The target is a MarR family protein from Halobacteria.

Target sequence: MTNEKHEPSEHEERVLEVLKEGRTSADQPWGYTTPSRVAERFNLPRQRVNEAINRLTAAGWIKQVEENDTLIRGLYIFVDDPREN

Starting binder: QLSAELRERFRRIMTRLFRAANRYIEEHGISESEAEDIEHELFETLKSVFTDSIKSGSPRRFQFGDLRFELDADGESLEVYTDSQ

Predicted starting complex, target first:
Amino acid sequence: MTNEKHEPSEHEERVLEVLKEGRTSADQPWGYTTPSRVAERFNLPRQRVNEAINRLTAAGWIKQVEENDTLIRGLYIFVDDPREN
Amino acid sequence: QLSAELRERFRRIMTRLFRAANRYIEEHGISESEAEDIEHELFETLKSVFTDSIKSGSPRRFQFGDLRFELDADGESLEVYTDSQ
């Protein structure tokens, strides 16, 4: 369930930016991202990116990739941005 | 610009790659920081290899540690092997 009242921080917006670009453009990561790709793209500490990813995941706006109910470490995918509905 | 089919193909093989990487990281007791570096390297490698496979129409091989990977000619599947027999 997506928390429609969640208010993303600046770093969370940057995570979302990478994921949204990958869904619709030739630019990567083609719908997936890792914490390190976001950190490198925006020159951010990986710890801050990981914290942003954790908050977005808890809010249900992104999720960790899974296969057959096994969570895949290090991969995240966009779920929804309820501000766009 | 990648088609929706190619993006889905890329996501499937990336998930398979990261599942193998997750096992490698766990088996070798690799630290979180080092695991993030490995994940970044593998993500970038697959992105490059996938692009090259589509352009050339040829299978591609790459490796990490004792893991060997073969991407088939149309980027449809990724096979994972170990060096040890």

All structures and outcomes here come from computational prediction, and real binding may differ.

## Mutant 1

What happens when the binder's second helix takes H40N and I54V? Predicted binding is essentially unchanged, and the starting design remains the running best. Like histidine, the smaller asparagine rests against target S36 and hydrogen bonds to target E40, so a ring seems dispensable here. Neither residue at binder position 54 keeps steady contact with the target.

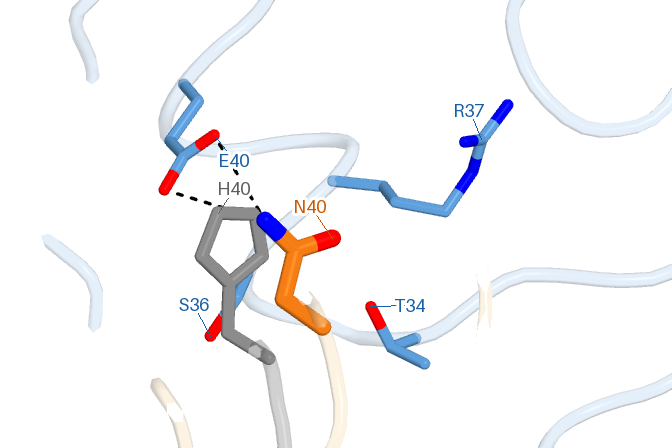
H40N near target S36, R37 and E40, with the old side chain gray, the new one orange and target residues blue. Throughout, dashed lines are the polar contacts of just the one model drawn; a bond that most other predictions lack is treated as absent in the text.

## Mutant 2

How does the binder fare with M14R in its first helix and H40F in its second? This mutant is a far poorer predicted binder. Arginine keeps methionine's contacts with target Y32 and L75 and adds a hydrogen bond to the target W30 backbone, but it brings charge into a hydrophobic patch. Phenylalanine leans on target R37 and cannot replace histidine's hydrogen bond to target E40. Either substitution could be costly.

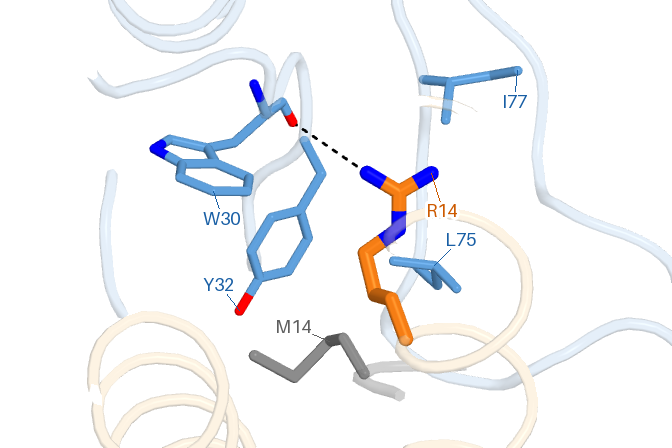
M14R with target W30, Y32, L75 and I77.

## Mutant 3

What about F10H in the first helix with T51I in the second? The predicted effect is neutral, so neither is kept. Where phenylalanine lay against target W30, histidine meets target P29 and Y32, hydrogen bonding to the tyrosine. Isoleucine reaches target D27, whereas threonine only grazed that loop. New contacts may simply offset old ones.

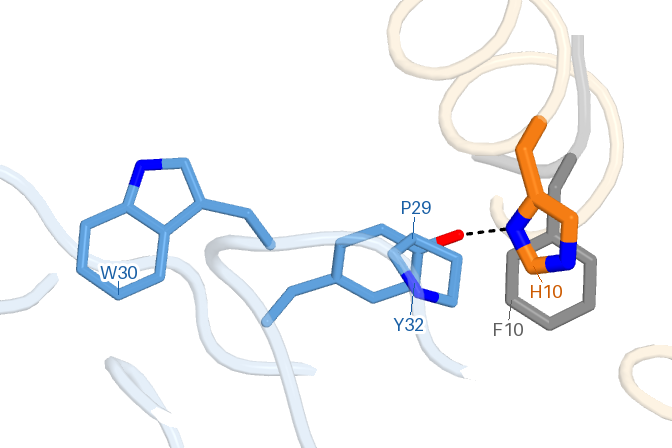
F10H with target P29, W30 and Y32.

## Mutant 4

Does pairing M14F with A35T, in the second helix, make a difference? It is predicted to diminish binding sharply. Methionine nestled against target Y32 and L75, but phenylalanine only brushes L75. Threonine, like alanine, hardly reaches target R73. The clearer change is at binder position 14, where a rigid ring may fit less well than a flexible chain.

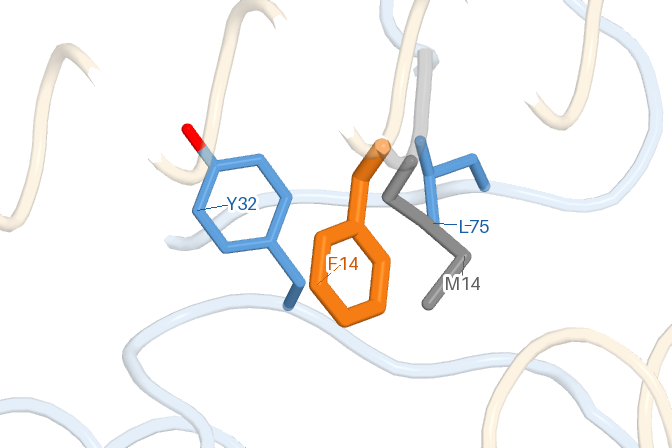
M14F with target Y32 and L75.

## Mutant 5

What do Q1S and L2F do in the binder's N-terminal loop? They give a better predicted binder, which becomes the running best. Serine, like glutamine, only skims target A26. Leucine lay against target W30, while phenylalanine settles on target A26 and P29. Aromatic rings often pack well on proline, a plausible source of the gain, although the substitutions are not tested separately.

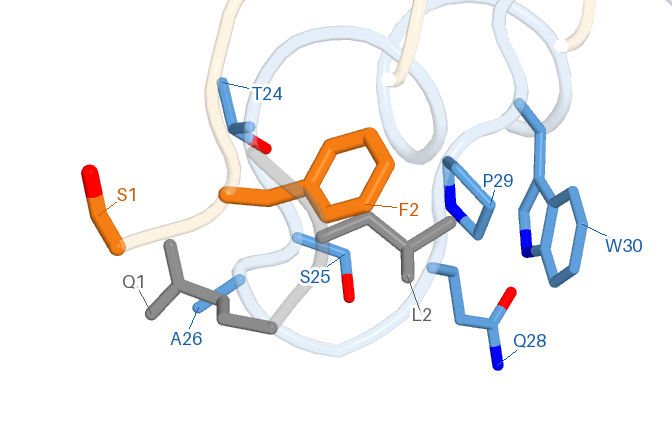
L2F and Q1S beside target A26, Q28, P29 and W30.

## Mutant 6

With S1 and F2 carried forward, how do E32K and F43M fare in the second helix? They are expected to hurt. Binder position 32 loses a backbone hydrogen bond with target R73 and now carries the same charge as that arginine. Methionine keeps phenylalanine's contacts with target Y32 and T34 and adds T33, but lets go of R37 and L75. A broad ring may span this surface better.

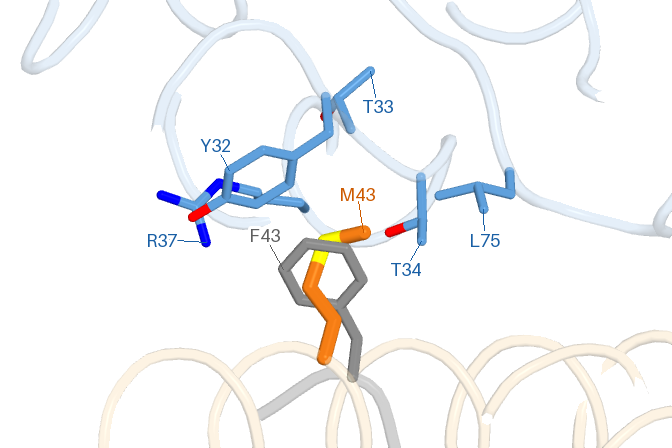
F43M with target Y32, T33, T34, R37 and L75.

## Mutant 7

What follows from R11H in the first helix and E36Q in the second? The pair is computed to be favorable, and this mutant becomes the running best. Histidine stays against target Y32, hydrogen bonds to it, and touches target V65 in place of arginine's contact with target I77. Glutamine trades glutamate's salt bridge with target R46 for a hydrogen bond and drops the bond to target N50. That salt bridge appears dispensable, though either substitution could account for the gain.

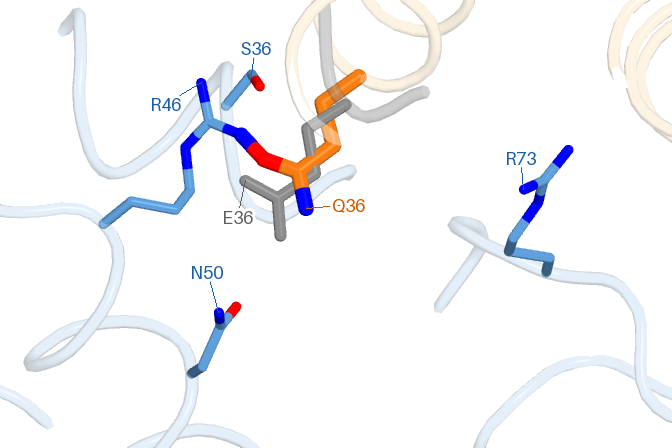
E36Q with target S36, R46, N50 and R73.

## Mutant 8

With H11 and Q36 also in place, what is the effect of S33D and K55R in the second helix? The predicted effect is negative. Aspartate gains a backbone hydrogen bond with target R46, where serine had no steady contact, and arginine preserves lysine's salt bridge with target D27. Neither explains the decline, but binder F2 also slips off target D27, Q28 and P29.

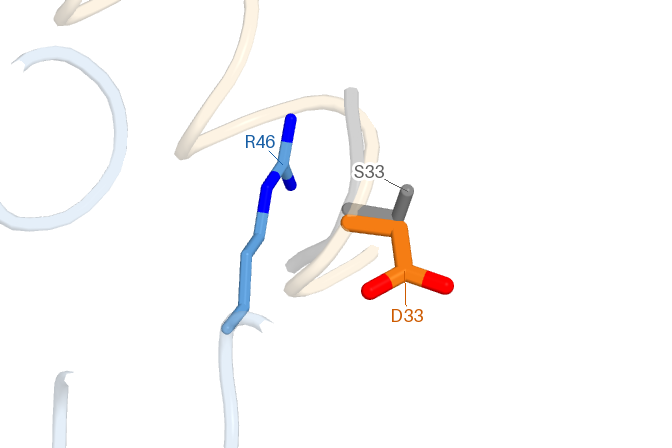
S33D with target R46.

## Mutant 9

What if two binder glutamates are shortened, through E26D in the first helix and E39D in the second? This is predicted to diminish binding. Position 26 has no steady target contact either way. D39 retains the salt bridge with target R73 and adds contact with target T34. The shorter acid may need a slightly different docking to reach its partner, and binder F2 does lose target D27 and Q28.

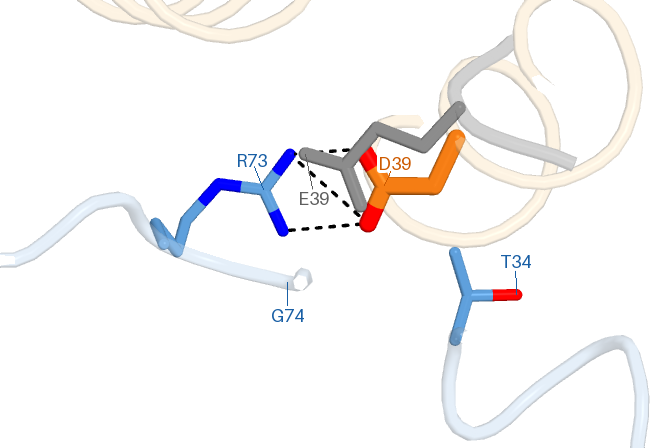
E39D with target T34, R73 and G74.

## Mutant 10

And if E39D comes with N22D, in the first helix? That combination is expected to hurt badly. D39 again touches target T34 and pairs with target R73. Binder N22 hydrogen bonded to the backbone of that arginine, whereas D22 forms a salt bridge with its side chain. Aspartate lacks asparagine's hydrogen bond donor, and the steeper decline suggests that an extra charge pair is a poor replacement.

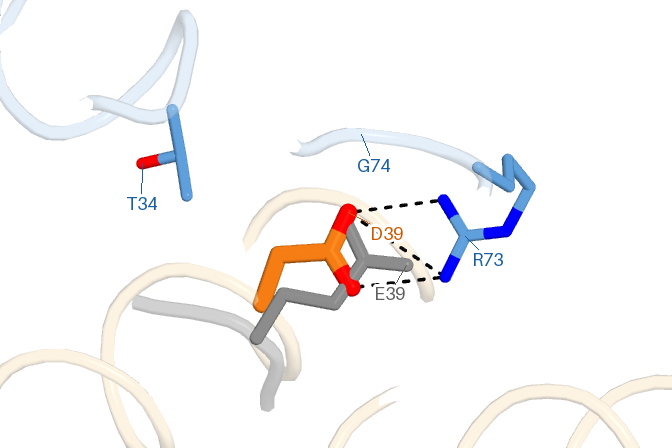
E39D with target T34, R73 and G74.

## Mutant 11

How does the binder respond to H11N, with F50Y in the second helix? It becomes a poorer predicted binder. Asparagine touches target W30 and Y32 but gives up histidine's hydrogen bond to Y32 and its contact with target V65. Tyrosine, despite adding only a hydroxyl, loses phenylalanine's hold on target P29. Both losses could contribute.

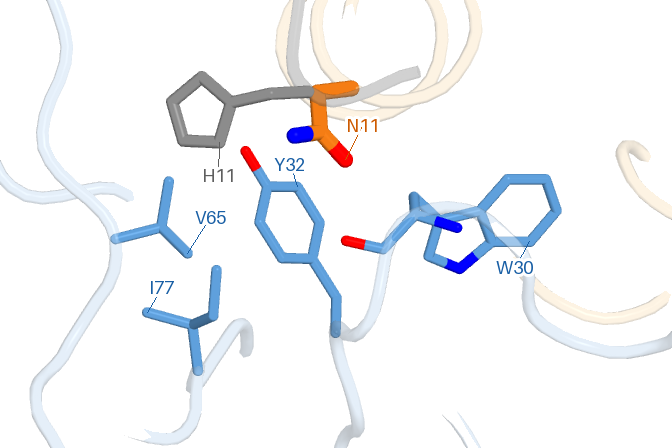
H11N with target W30, Y32, V65 and I77.

## Mutant 12

What comes of T15V and I25Q, both in the first helix? They are computed to be strongly unfavorable. Valine matches threonine in shape and still touches target E67 and I72. Glutamine gains a hydrogen bond to target R73, which isoleucine hardly reached. These local contacts leave the result unexplained, though binder F2 again leaves target D27, Q28 and P29.

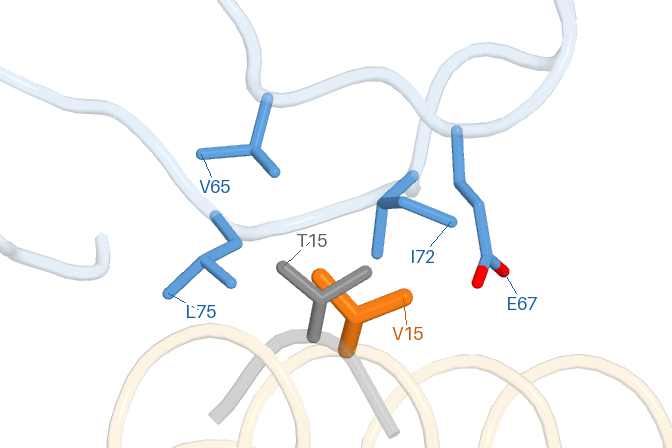
T15V with target V65, E67, I72 and L75.

## Mutant 13

Where do F2I in the N-terminal loop and E44A in the second helix lead? They yield a much poorer predicted binder. Isoleucine sits on target A26 and W30 instead of D27, Q28 and P29. Alanine cannot form glutamate's salt bridge with target R37, leaving that arginine near the positive binder K47 without the acid to offset it. Packing and charge may both matter.

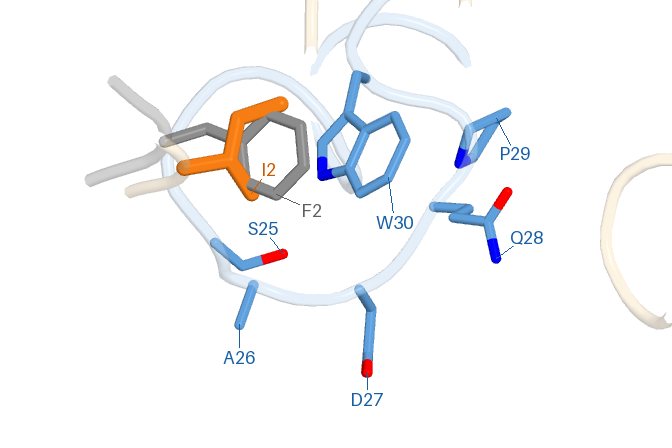
F2I beside the target loop from S25 to W30.

## Mutant 14

How does M14F fare on the present running best, this time with I25V? The predicted effect is strongly negative. Phenylalanine again makes only glancing contact with target L75, where methionine packed, and valine loses isoleucine's faint touch on target R73. Similar outcomes with different, peripheral partners point to M14F as the likely cause.

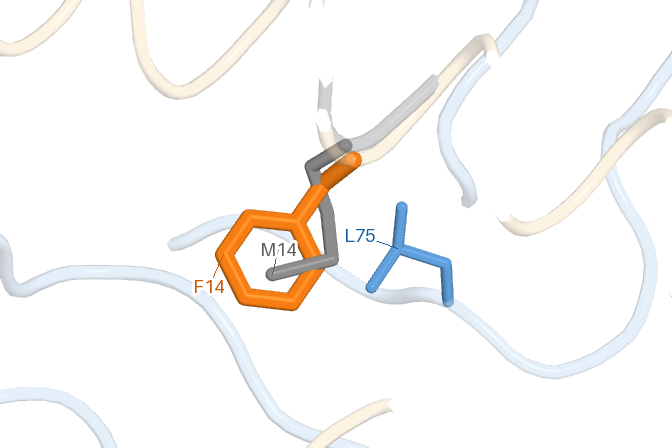
M14F with target L75.

## Mutant 15

What about H11D and M14L, about a turn apart in the first helix? The pair is predicted to diminish binding greatly. Aspartate keeps the hydrogen bond to target Y32 but loses target V65, placing a charge beside nonpolar residues. Leucine touches target Y32 as well as L75, so it is not short of contacts. Methionine's unbranched shape may matter, but H11D could equally be responsible.

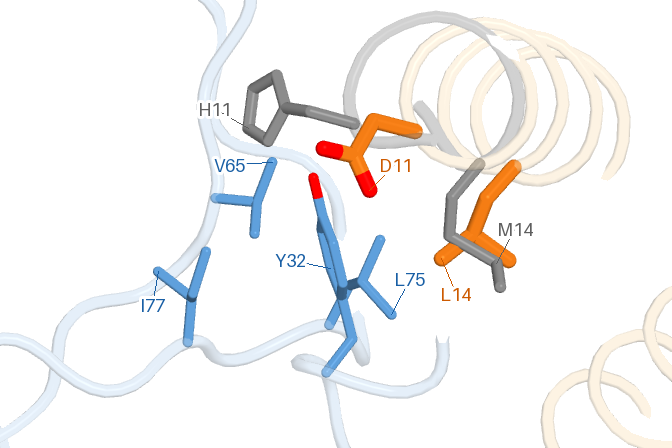
H11D and M14L with target Y32, V65, L75 and I77.

## Mutant 16

What happens when two binder rings become aliphatic, through F2L and F43V? Binding is expected to suffer heavily. Leucine finds no steady contact in place of target D27, Q28 and P29. Valine keeps target Y32 but loses T33, T34, R37 and L75. Together with the earlier variants, this suggests that both positions benefit from a large, flat side chain.

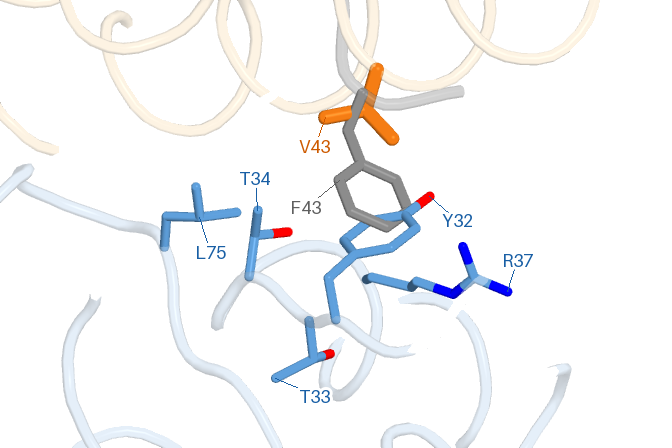
F43V with target Y32, T33, T34, R37 and L75.

## Mutant 17

How do E39R and F50S play out in the second helix? They are computed to be highly unfavorable. The salt bridge with target R73 gives way to two positive side chains close together, which should repel. Serine loses phenylalanine's contact with target P29, and binder F2 comes away from the same loop. Either substitution could account for the loss.

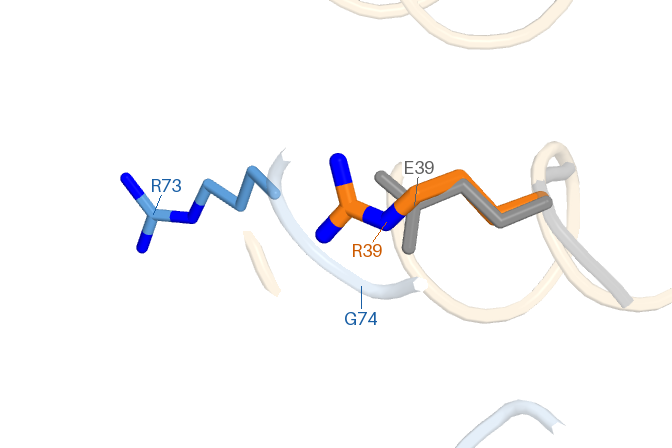
E39R with target R73 and G74.

## Mutant 18

What does E39D do alongside A35N, a turn earlier in the second helix? This mutant is a far poorer predicted binder. Asparagine presses on target R73, which alanine only grazed, while D39 touches target T34 and forms no salt bridge. Asparagine may crowd the arginine away from the shorter acid. Every mutant carrying E39D has declined, suggesting that glutamate's length matters as well as its charge.

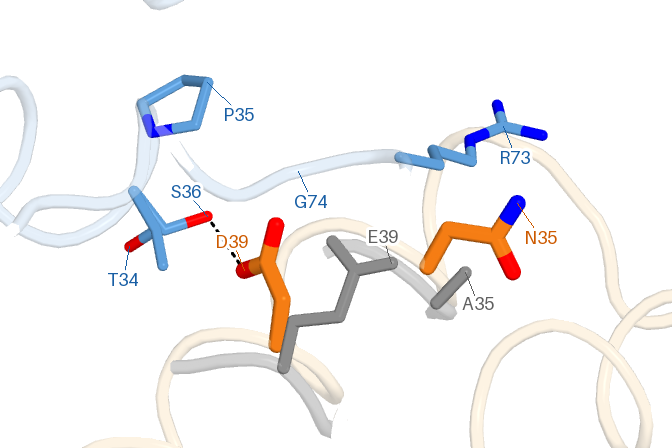
E39D and A35N with target T34, P35, S36, R73 and G74.

## The resulting design

The overall best is mutant 7, which carries Q1S, L2F, R11H and E36Q. It is a far better predicted binder than the starting design, and its interface is modelled with confidence.

Final binder: SFSAELRERFHRIMTRLFRAANRYIEEHGISESEAQDIEHELFETLKSVFTDSIKSGSPRRFQFGDLRFELDADGESLEVYTDSQ

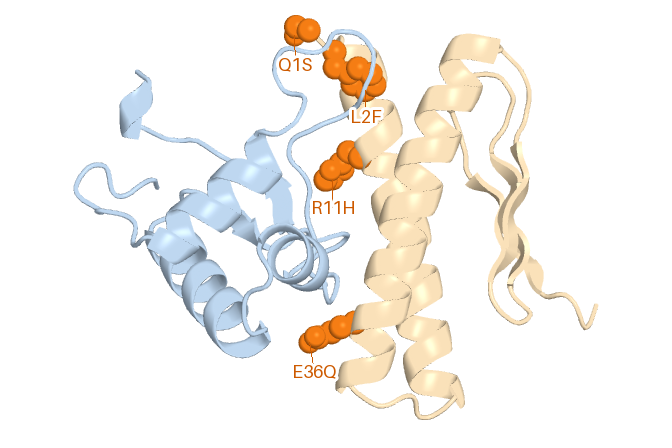
The final complex, with the target pale blue, the binder pale orange and side chains that differ from the start as orange spheres.

## What the target wants

The predictions favor a hydrophobic core of binder M14, F18 and F43 over target Y32, T34, I72 and L75. Methionine is preferred at 14 and phenylalanine at 43, while F18 is never varied. They also favor phenylalanine at binder positions 2 and 50, against target P29, and histidine at 11, where it both hydrogen bonds to target Y32 and reaches V65.

Around this core, the predictions favor binder E39 and N22 at target R73, and binder E44 at target R37. Binder R19 and K55 pair with target E67 and D27. Neutral glutamine at binder position 36 suffices for target R46, and position 40 appears to want a hydrogen bonding partner for target E40, either histidine or asparagine.

The modelled results argue against charged or bulky replacements at binder position 14, smaller side chains at 2 and 43, aspartate at 11 or 22, and a shorter acid or a positive charge at 39. Because the substitutions come in pairs, these preferences remain inferences, firmest where different mutants agree.